This site on PpsA, a polyketide synthase from Cyanophyceae, poses a problem of mixed chemistry. Aromatic and aliphatic side chains lie among serines and acids on helices and loops, so a binder has to cover greasy surface without stranding the polar groups beside it.

Target sequence: MSREKIEQWLTDRLASLLGVDREDIDLEKSIFTYGLDSSVALSLTGELEAMLGLELDPILFWEYPKISELSEYLVAELAQK

Starting antibody Fv: VH: EVQLQQSGPELVKPGASVKMSCKASGYTFIIDLIHWVKQKPGQGLEWIGYIILSYGRAKYNEKFKGKATLTSDKSSSTAYMELSSLTSEDSAVYYCARLLDDYYWGQGTLVTVSA VL: DIVMTQSPATLSVTPGDRVSLSCRASQSIYKALHWYRQKSHESPRLLIKYANKLASGIPSRFSGSGSGSDFTLSINSVEPEDVGVYYCQNGDYSDATFGSGTKLEIK

Structure prediction before any mutation:
């Protein structure tokens, strides 16, 4: 799965959860800037695990709060799978 | 019911170190992240850093790297901060706080550095 | 680092006055701006989170507005218990810097 597809998925999920247009999501800003609930961020880690077939640290979004950096990390994890 | 209970006041000499504690109780956090904040007498609030209690993972404001060291004991839900090489500039109230989700604050620990 | 600039430094008012406190971030923080009040010898208390969301237990006379880099805290009718120092804070938990504060006094 490409970095671009992961970024697209994350952007779409965040836009839907926040009720905003995907154009309003900046890949270089922390997702917590948009007021995302911590329980939702934890739940998103589980969705990523299922979609990517990875085991991910529950604190993933607090380690990689920007979509750009998170997507880069996830691509690297998939390559080592 | 949720409390961040901090250790008592400290009177210390210049050049020494001091270690203070912050015990979280009465709540289950989604993320057990504890911030530390400094306030000198009559002055504003300065963010020091945070620690994720269960992981022992800390991040620091660059100004406090080398001055503050954050540690945790997840079995007791306690965060610790150690201040090293104390000077009069370190005399302040130090708060532990949650600056996300629920925004609870400890009562503060007064540190007085006196020759 | 994001610098949070507050104005005015001190505001002296009469009970019942409507007041506004200003906070400016050195770069856009979208709506990630929190407001706290600290009474003398107490810990700070959250008033407003994410620019305009009133915290639990805070009276409705408090409100917040703004986005991007310019934010305002408003009190529509000041009460004597509102005396204290008001701080804005960058709501990014990983760079949680505070403004210098606005002291609210009663004449």
């Amino acid at each position: 799965m490409s970095r671009e597809k992961i970024e697209q998925w994350l952007t779409d999920r965040l836009a839907s959860l926040l009720g905003v247009d995907r154009e309003d999501i900046d890949l270089e800003k922390s997702i917590f800037t948009y007021g995302l609930d911590s329980s939702v961020a934890l739940s998103l880690t589980g969705e990523l695990e299922a979609m990517l077939g990875l085991e991910l640290d529950p604190i993933l979004f607090w380690e990689y709060p920007k979509i750009s950096e998170l997507s880069e990390y996830l691509v690297a994890e998939l390559a080592q799978k | 019911e949720v409390q961040l209970q901090q250790s008592g006041p400290e009177l210390v000499k210049p050049g020494a170190s001091v270690k203070m504690s912050c015990k979280a109780s009465g709540y289950t956090f989604i993320i057990d992240l504890i911030h530390w904040v400094k306030q000198k007498p009559g002055q504003g609030l300065e963010w020091i850093g945070y620690i994720i209690l269960s992981y022992g993972r800390a991040k620091y404001n660059e100004k406090f790297k080398g001055k503050a060291t954050l540690t945790s004991d997840k079995s007791s839900s306690t965060a610790y901060m150690e201040l090293s090489s104390l000077t009069s500039e370190d005399s302040a109230v130090y708060y532990c706080a949650r600056l996300l989700d629920d925004y609870y604050w400890g009562q503060g620990t007064l540190v007085t550095v006196s020759a | 680092d994001i610098v949070m600039t507050q104005s005015p430094a001190t505001l002296s008012v009469t009970p019942g006055d409507r007041v506004s406190l200003s906070c400016r971030a050195s770069q856009s923080i979208y709506k990630a701006l929190h407001w706290y009040r600290q009474k003398s010898h107490e810990s700070p208390r959250l008033l407003i989170k994410y620019a305009n969301k009133l915290a639990s237990g805070i009276p409705s006379r408090f409100s917040g507005s703004g986005s991007g880099s310019d934010f305002t805290l408003s009190i529509n009718s000041v009460e004597p218990e509102d005396v204290g120092v008001y701080y804005c804070q960058n709501g990014d938990y990983s760079d949680a810097t505070f403004g210098s504060g606005t002291k609210l006094e009663i004449k």

Every structure here is computed rather than measured, and each reported effect rests on how a prediction rates the interface. Binder residues are marked HC (heavy chain) or LC (light chain), and numbering runs sequentially along each chain. Each mutant is built on, and compared with, the best design so far, called the template.

## Mutant 1: LC A32N, LC S94T

LC A32, in CDR-L1, rests against target T33, while LC S94, in CDR-L3, has no steady contact. With both swaps, the modelled interface improves.

LC N32 hydrogen-bonds to the backbone of target F32 and T33 and lies along Y34 and G35. LC T94 reaches target F32, although LC Y93 loses a backbone hydrogen bond to target W62. An amide suits exposed backbone and threonine adds a methyl for the ring, so either swap may contribute. This mutant becomes the template.

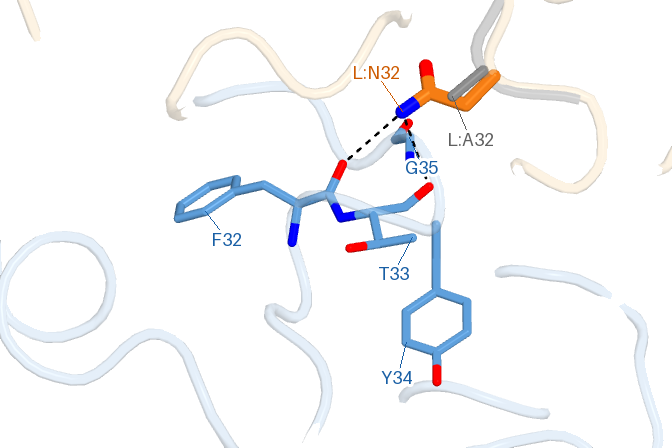
LC A32N beside target F32, T33, Y34 and G35, with the old binder laid onto the new pose, the old side chain gray, the new one orange and the target blue. Here and below, any dashes link polar atoms that lie close in one sampled model; the text goes by what most predictions agree on, which may be fewer bonds.

## Mutant 2: HC Y103H, LC D92E

HC Y103, in CDR-H3, makes no lasting contact, and LC D92 touches target F32 and T33. The pair is predicted to impair binding severely.

The mutant cannot be placed reliably on the target. Glutamate may be too long for its spot, or the tyrosine may support its own loop.

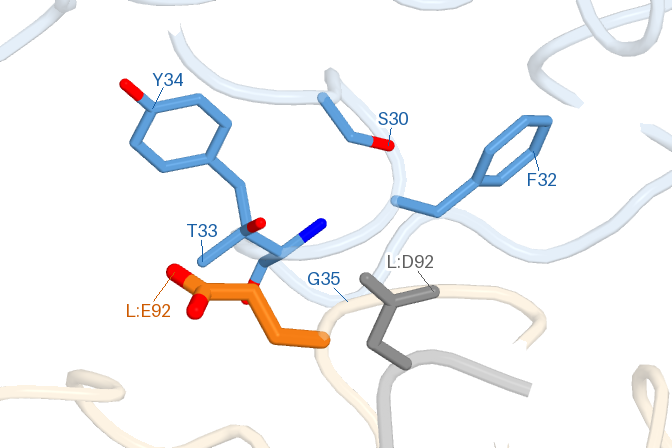
LC D92E, overlaid on the template's pose, near target S30, F32 and T33.

## Mutant 3: HC I31L, LC N32I

HC I31, in CDR-H1, contacts target S38 and W62, and LC N32 bonds to the backbone of target F32 and T33. The modelled interaction gets much weaker.

Leucine keeps the same neighbours. LC I32 still meets target Y34 and G35, but its hydrocarbon side chain cannot form the backbone bonds, a plausible cause of the decline.

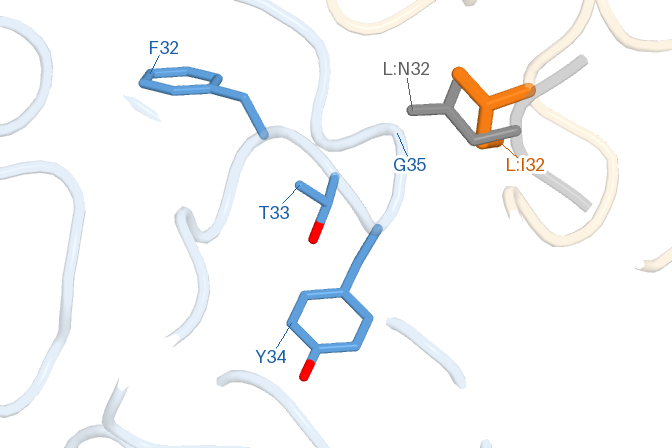
LC N32I beside target F32, T33, Y34 and G35.

## Mutant 4: HC I52F, LC S28R

HC I52, in CDR-H2, sits against target I59 and W62, whereas LC S28 has no steady partner in the template. Here the modelled interface deteriorates.

Phenylalanine meets the same residues, and arginine only grazes target K29 and T33. LC D92 gains hydrogen bonds, but LC Y30 loses its bond to target K29, and LC N32 its bond to T33. The larger ring may shift the fit, or arginine may sit poorly near a lysine.

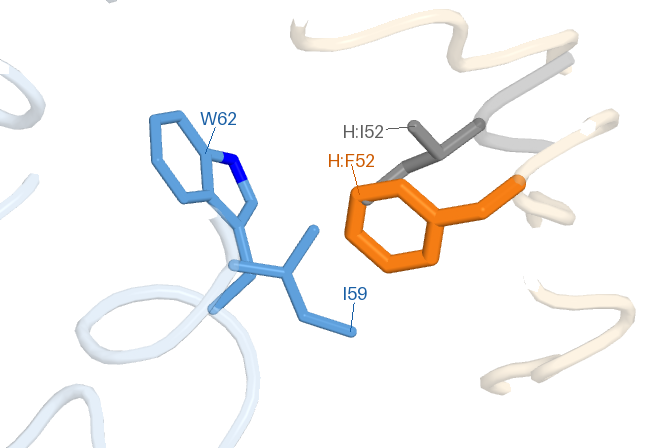
HC I52F beside target I59 and W62.

## Mutant 5: HC I52V, HC D101M

HC I52 covers target I59 and W62, and HC D101, in CDR-H3, hydrogen-bonds to both side chain and backbone of target S38. These swaps are predicted to be very harmful.

No dependable arrangement emerges. Methionine cannot replace a carboxylate's hydrogen bonds and valine offers less nonpolar surface, so both are suspects.

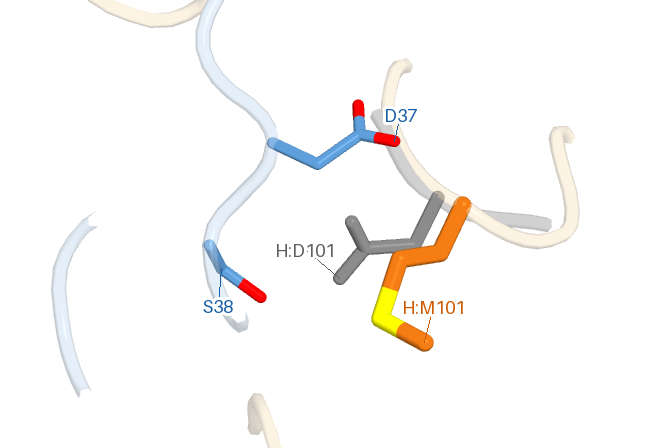
HC D101M, overlaid on the template's pose, near target D37 and S38.

## Mutant 6: HC Y55I, LC D92T

HC Y55, in CDR-H2, leans on target I59, and LC D92 lies by target F32 and T33. The modelled interface deteriorates sharply.

The binder's position becomes uncertain, so new contacts cannot be read. Losing either the broad ring or the carboxylate could be responsible.

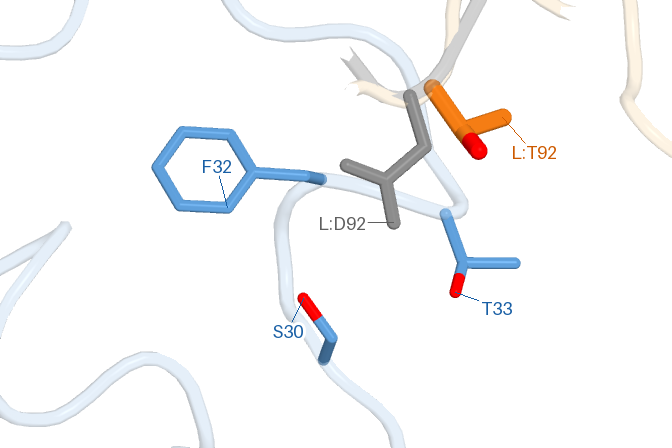
LC D92T near target S30, F32 and T33.

## Mutant 7: HC Y55D, HC Y103I

Of these tyrosines, HC Y55 touches target I59 and HC Y103 has no regular contact. Replacing both is predicted to impair binding greatly.

Aspartate scarcely reaches target I59, and HC I103 finds no partner. HC R57 gains a salt bridge to target D57, but HC I52 loses target W62. A small acid is probably poor cover for an isoleucine, especially near another acid.

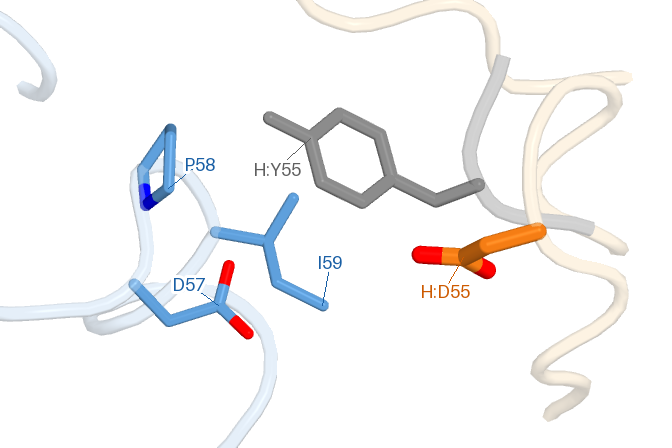
HC Y55D beside target D57, P58 and I59.

## Mutant 8: HC Y55V, LC T94Y

HC Y55 rests on target I59, and LC T94 on target F32. The result is a far weaker modelled interaction.

Valine still touches target I59, while LC Y94 meets target P65 instead of F32. The smaller cover for the isoleucine and the lost phenylalanine contact may both matter.

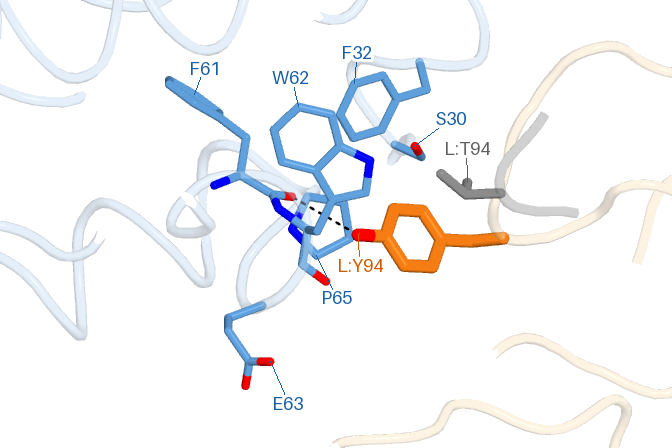
LC T94Y among target F32, F61, W62, E63 and P65.

## Mutant 9: LC Q27E, LC Y93K

LC Q27, in CDR-L1, has no stable contact, while LC Y93 lies against target F32 and W62. The prediction is that these swaps do great harm.

The complex has no trustworthy geometry. Placing lysine's charge between aromatic rings may be costly, though the added glutamate cannot be excluded.

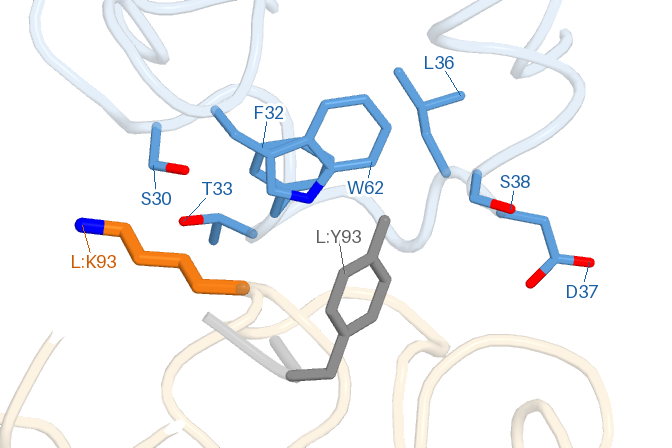
LC Y93K, overlaid on the template's pose, near target F32, L36 and W62.

## Mutant 10: HC Y55N, LC N32I

HC Y55 contacts target I59, and LC N32 engages the target backbone at F32 and T33. The modelled interface deteriorates badly.

No convincing placement is found. The mutant gives up a ring beside nonpolar surface and an amide beside polar backbone, so the chemistry seems mismatched at both positions.

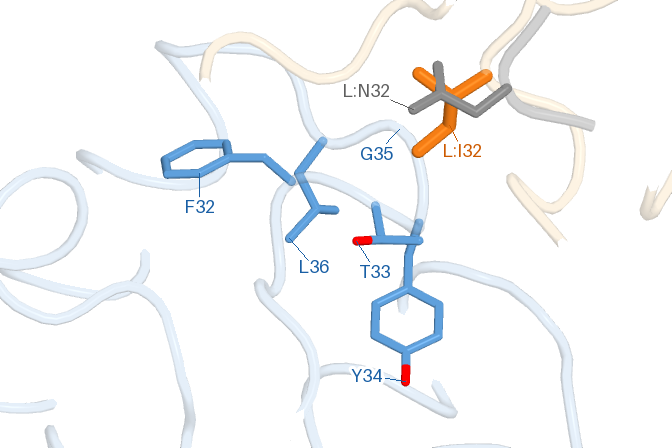
LC N32I, overlaid on the template's pose, near target F32, T33, Y34 and G35.

## Mutant 11: HC I52Y, LC Y30E

HC I52 touches target I59 and W62. LC Y30, in CDR-L1, lies on target T33 and Y34 and hydrogen-bonds to K29. Predicted binding is heavily impaired.

The binder settles into no clear orientation. Glutamate might pair with the lysine, but it lacks the ring's flat surface and could be repelled by target D24. HC Y52 may also be too bulky.

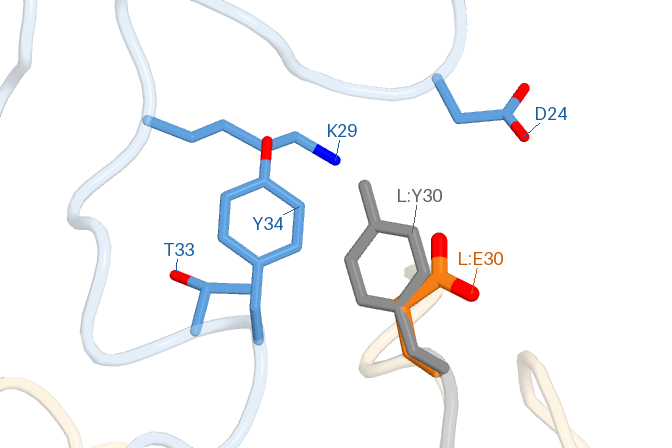
LC Y30E, overlaid on the template's pose, near target D24, K29, T33 and Y34.

## Mutant 12: LC D92S, LC T94K

Both CDR-L3 residues border target F32, and LC D92 also touches T33. The modelled interaction weakens drastically.

There is no reliable structure to inspect. Removing an acid and adding a base makes the loop more positive, perhaps unwelcome near target K29, and lysine may fit the phenylalanine poorly.

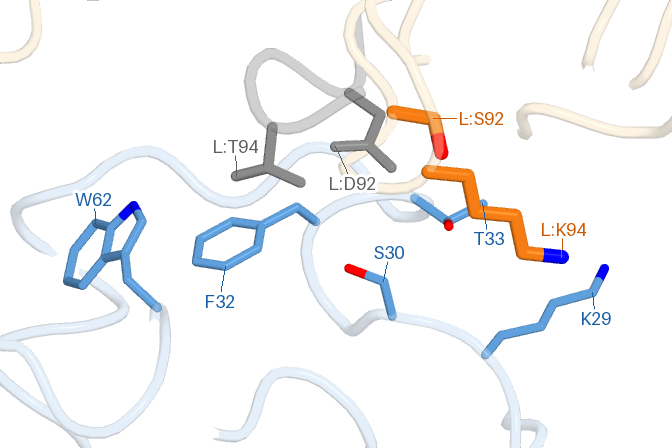
LC T94K and LC D92S, overlaid on the template's pose, near target K29, F32, T33 and W62.

## Mutant 13: LC N32V, LC T94D

LC N32 bonds to the backbone of target F32 and T33, and LC T94 touches F32. This combination is predicted to be strongly harmful.

Valine keeps only the contact with target Y34, and aspartate has no steady partner. Both swaps remove a hold on target F32, which likely explains the loss.

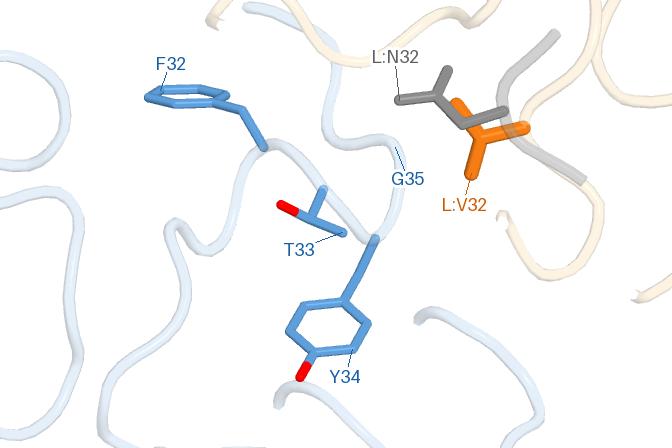
LC N32V beside target F32, T33, Y34 and G35.

## Mutant 14: HC I31V, LC N32D

HC I31 meets target S38 and W62, while LC N32 hydrogen-bonds to the backbone of target F32 and T33. The modelled interface deteriorates steeply.

The pose is too uncertain to interpret. Aspartate has asparagine's shape but cannot donate a hydrogen bond to a backbone carbonyl, which may be the trouble. The shorter valine could also contribute.

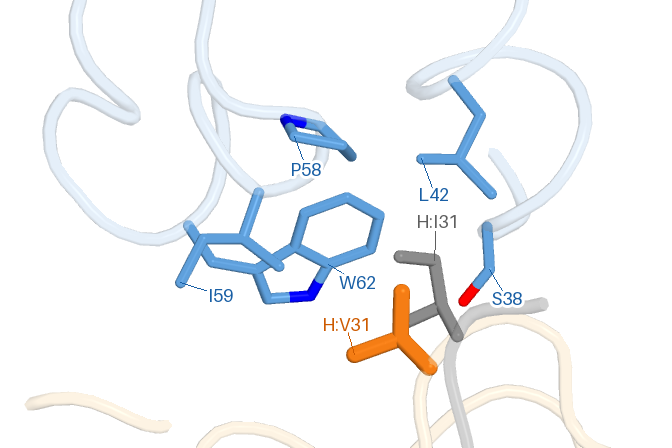
HC I31V, overlaid on the template's pose, near target S38, P58, I59 and W62.

## Mutant 15: HC L33A, LC Y93P

HC L33, in CDR-H1, touches target W62, and LC Y93 touches both F32 and W62. The modelled interaction gets stronger.

Alanine and proline keep those contacts. HC Y50 now reaches target W62, HC I30 meets S38 and HC Y55 meets D57, though LC Y30 and LC N32 each give up a hydrogen bond. Smaller nonpolar side chains may let the target's rings settle in, and proline may stiffen CDR-L3, but neither swap is tested alone. This mutant is the new template.

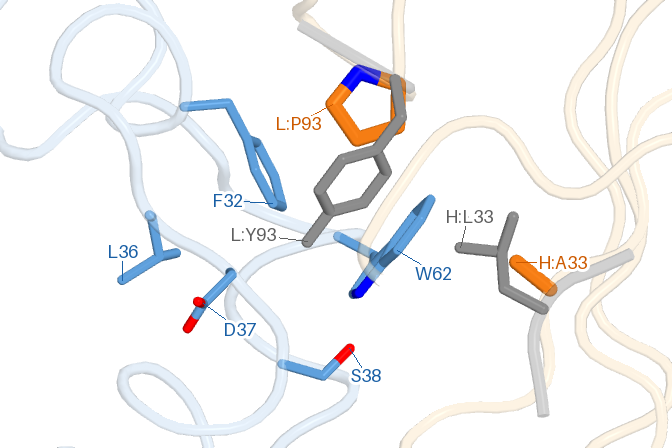
LC Y93P and HC L33A near target F32, L36, D37, S38 and W62.

## Mutant 16: HC I30S, HC A33I

In CDR-H1, HC I30 contacts target S38 and HC A33 contacts target W62. The swaps are predicted to impair binding substantially.

Serine touches target S38 and S39, but HC I33 only brushes W62. HC L100 loses the tryptophan, and HC Y50 trades its packing there for a backbone hydrogen bond. The branched isoleucine may disturb this pocket, although the serine could share the blame.

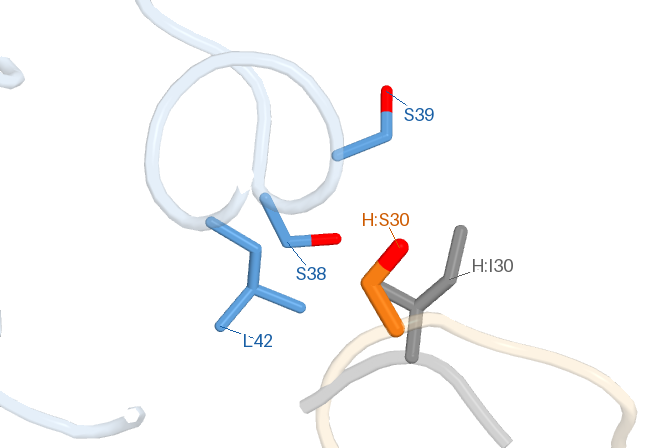
HC I30S beside target S38, S39 and L42.

## Mutant 17: HC I30L, HC R57F

HC I30 rests on target S38. HC R57, in CDR-H2, touches target I59 and forms a salt bridge with E63. The pair is predicted to be harmless, with no clear gain.

Leucine extends to target S39 and L42, and phenylalanine lies against target I59, W62 and E63. New packing may offset the lost salt bridge and the lapsed contacts of HC A33 and HC L100 with target W62. The template stays.

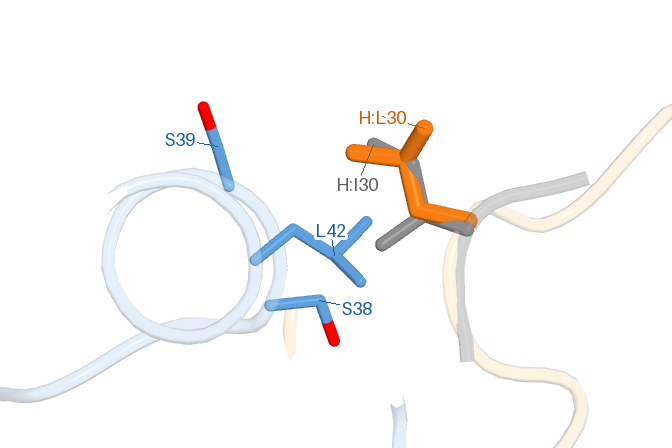
HC I30L beside target S38, S39 and L42.

## What the target wants

The best design is mutant 15, carrying HC L33A with LC A32N, Y93P and S94T. Its modelled interface is confidently placed and much improved over the start.

Final sequence: VH: EVQLQQSGPELVKPGASVKMSCKASGYTFIIDAIHWVKQKPGQGLEWIGYIILSYGRAKYNEKFKGKATLTSDKSSSTAYMELSSLTSEDSAVYYCARLLDDYYWGQGTLVTVSA VL: DIVMTQSPATLSVTPGDRVSLSCRASQSIYKNLHWYRQKSHESPRLLIKYANKLASGIPSRFSGSGSGSDFTLSINSVEPEDVGVYYCQNGDPTDATFGSGTKLEIK

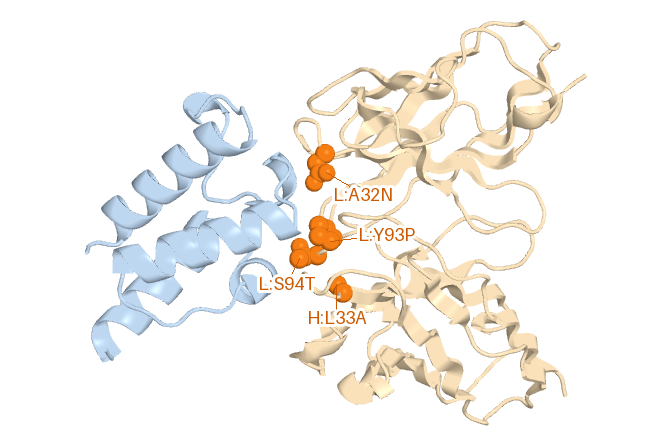
The whole final complex, with the target pale blue, the binder pale orange and side chains that differ from the start as orange spheres.

Since all swaps come in pairs, preferences at single positions are inferences. The predictions favor a close nonpolar fit around target W62 and F32. HC I31, A33, Y50, I52 and L100 surround the tryptophan, while LC P93 and T94 touch both rings. Small side chains appear best at HC 33 and LC 93, and isoleucine at HC 31 and 52. Tyrosine is favored at HC 55, where it covers target I59 and hydrogen-bonds to D57, and at LC 30, against target V20, D24 and Y34.

The polar parts call for matched hydrogen bonding: LC N32 to the backbone of target F32, LC D92 to target S30, and HC D101 to target S38, despite the like charge of target D37 nearby. HC 30 and 57 seem more flexible, accepting leucine and phenylalanine together.

The predictions argue against hydrocarbon or acid at LC 32, smaller replacements for HC Y55, charges at LC 93 or 94, and extra bulk at HC 33 or 52.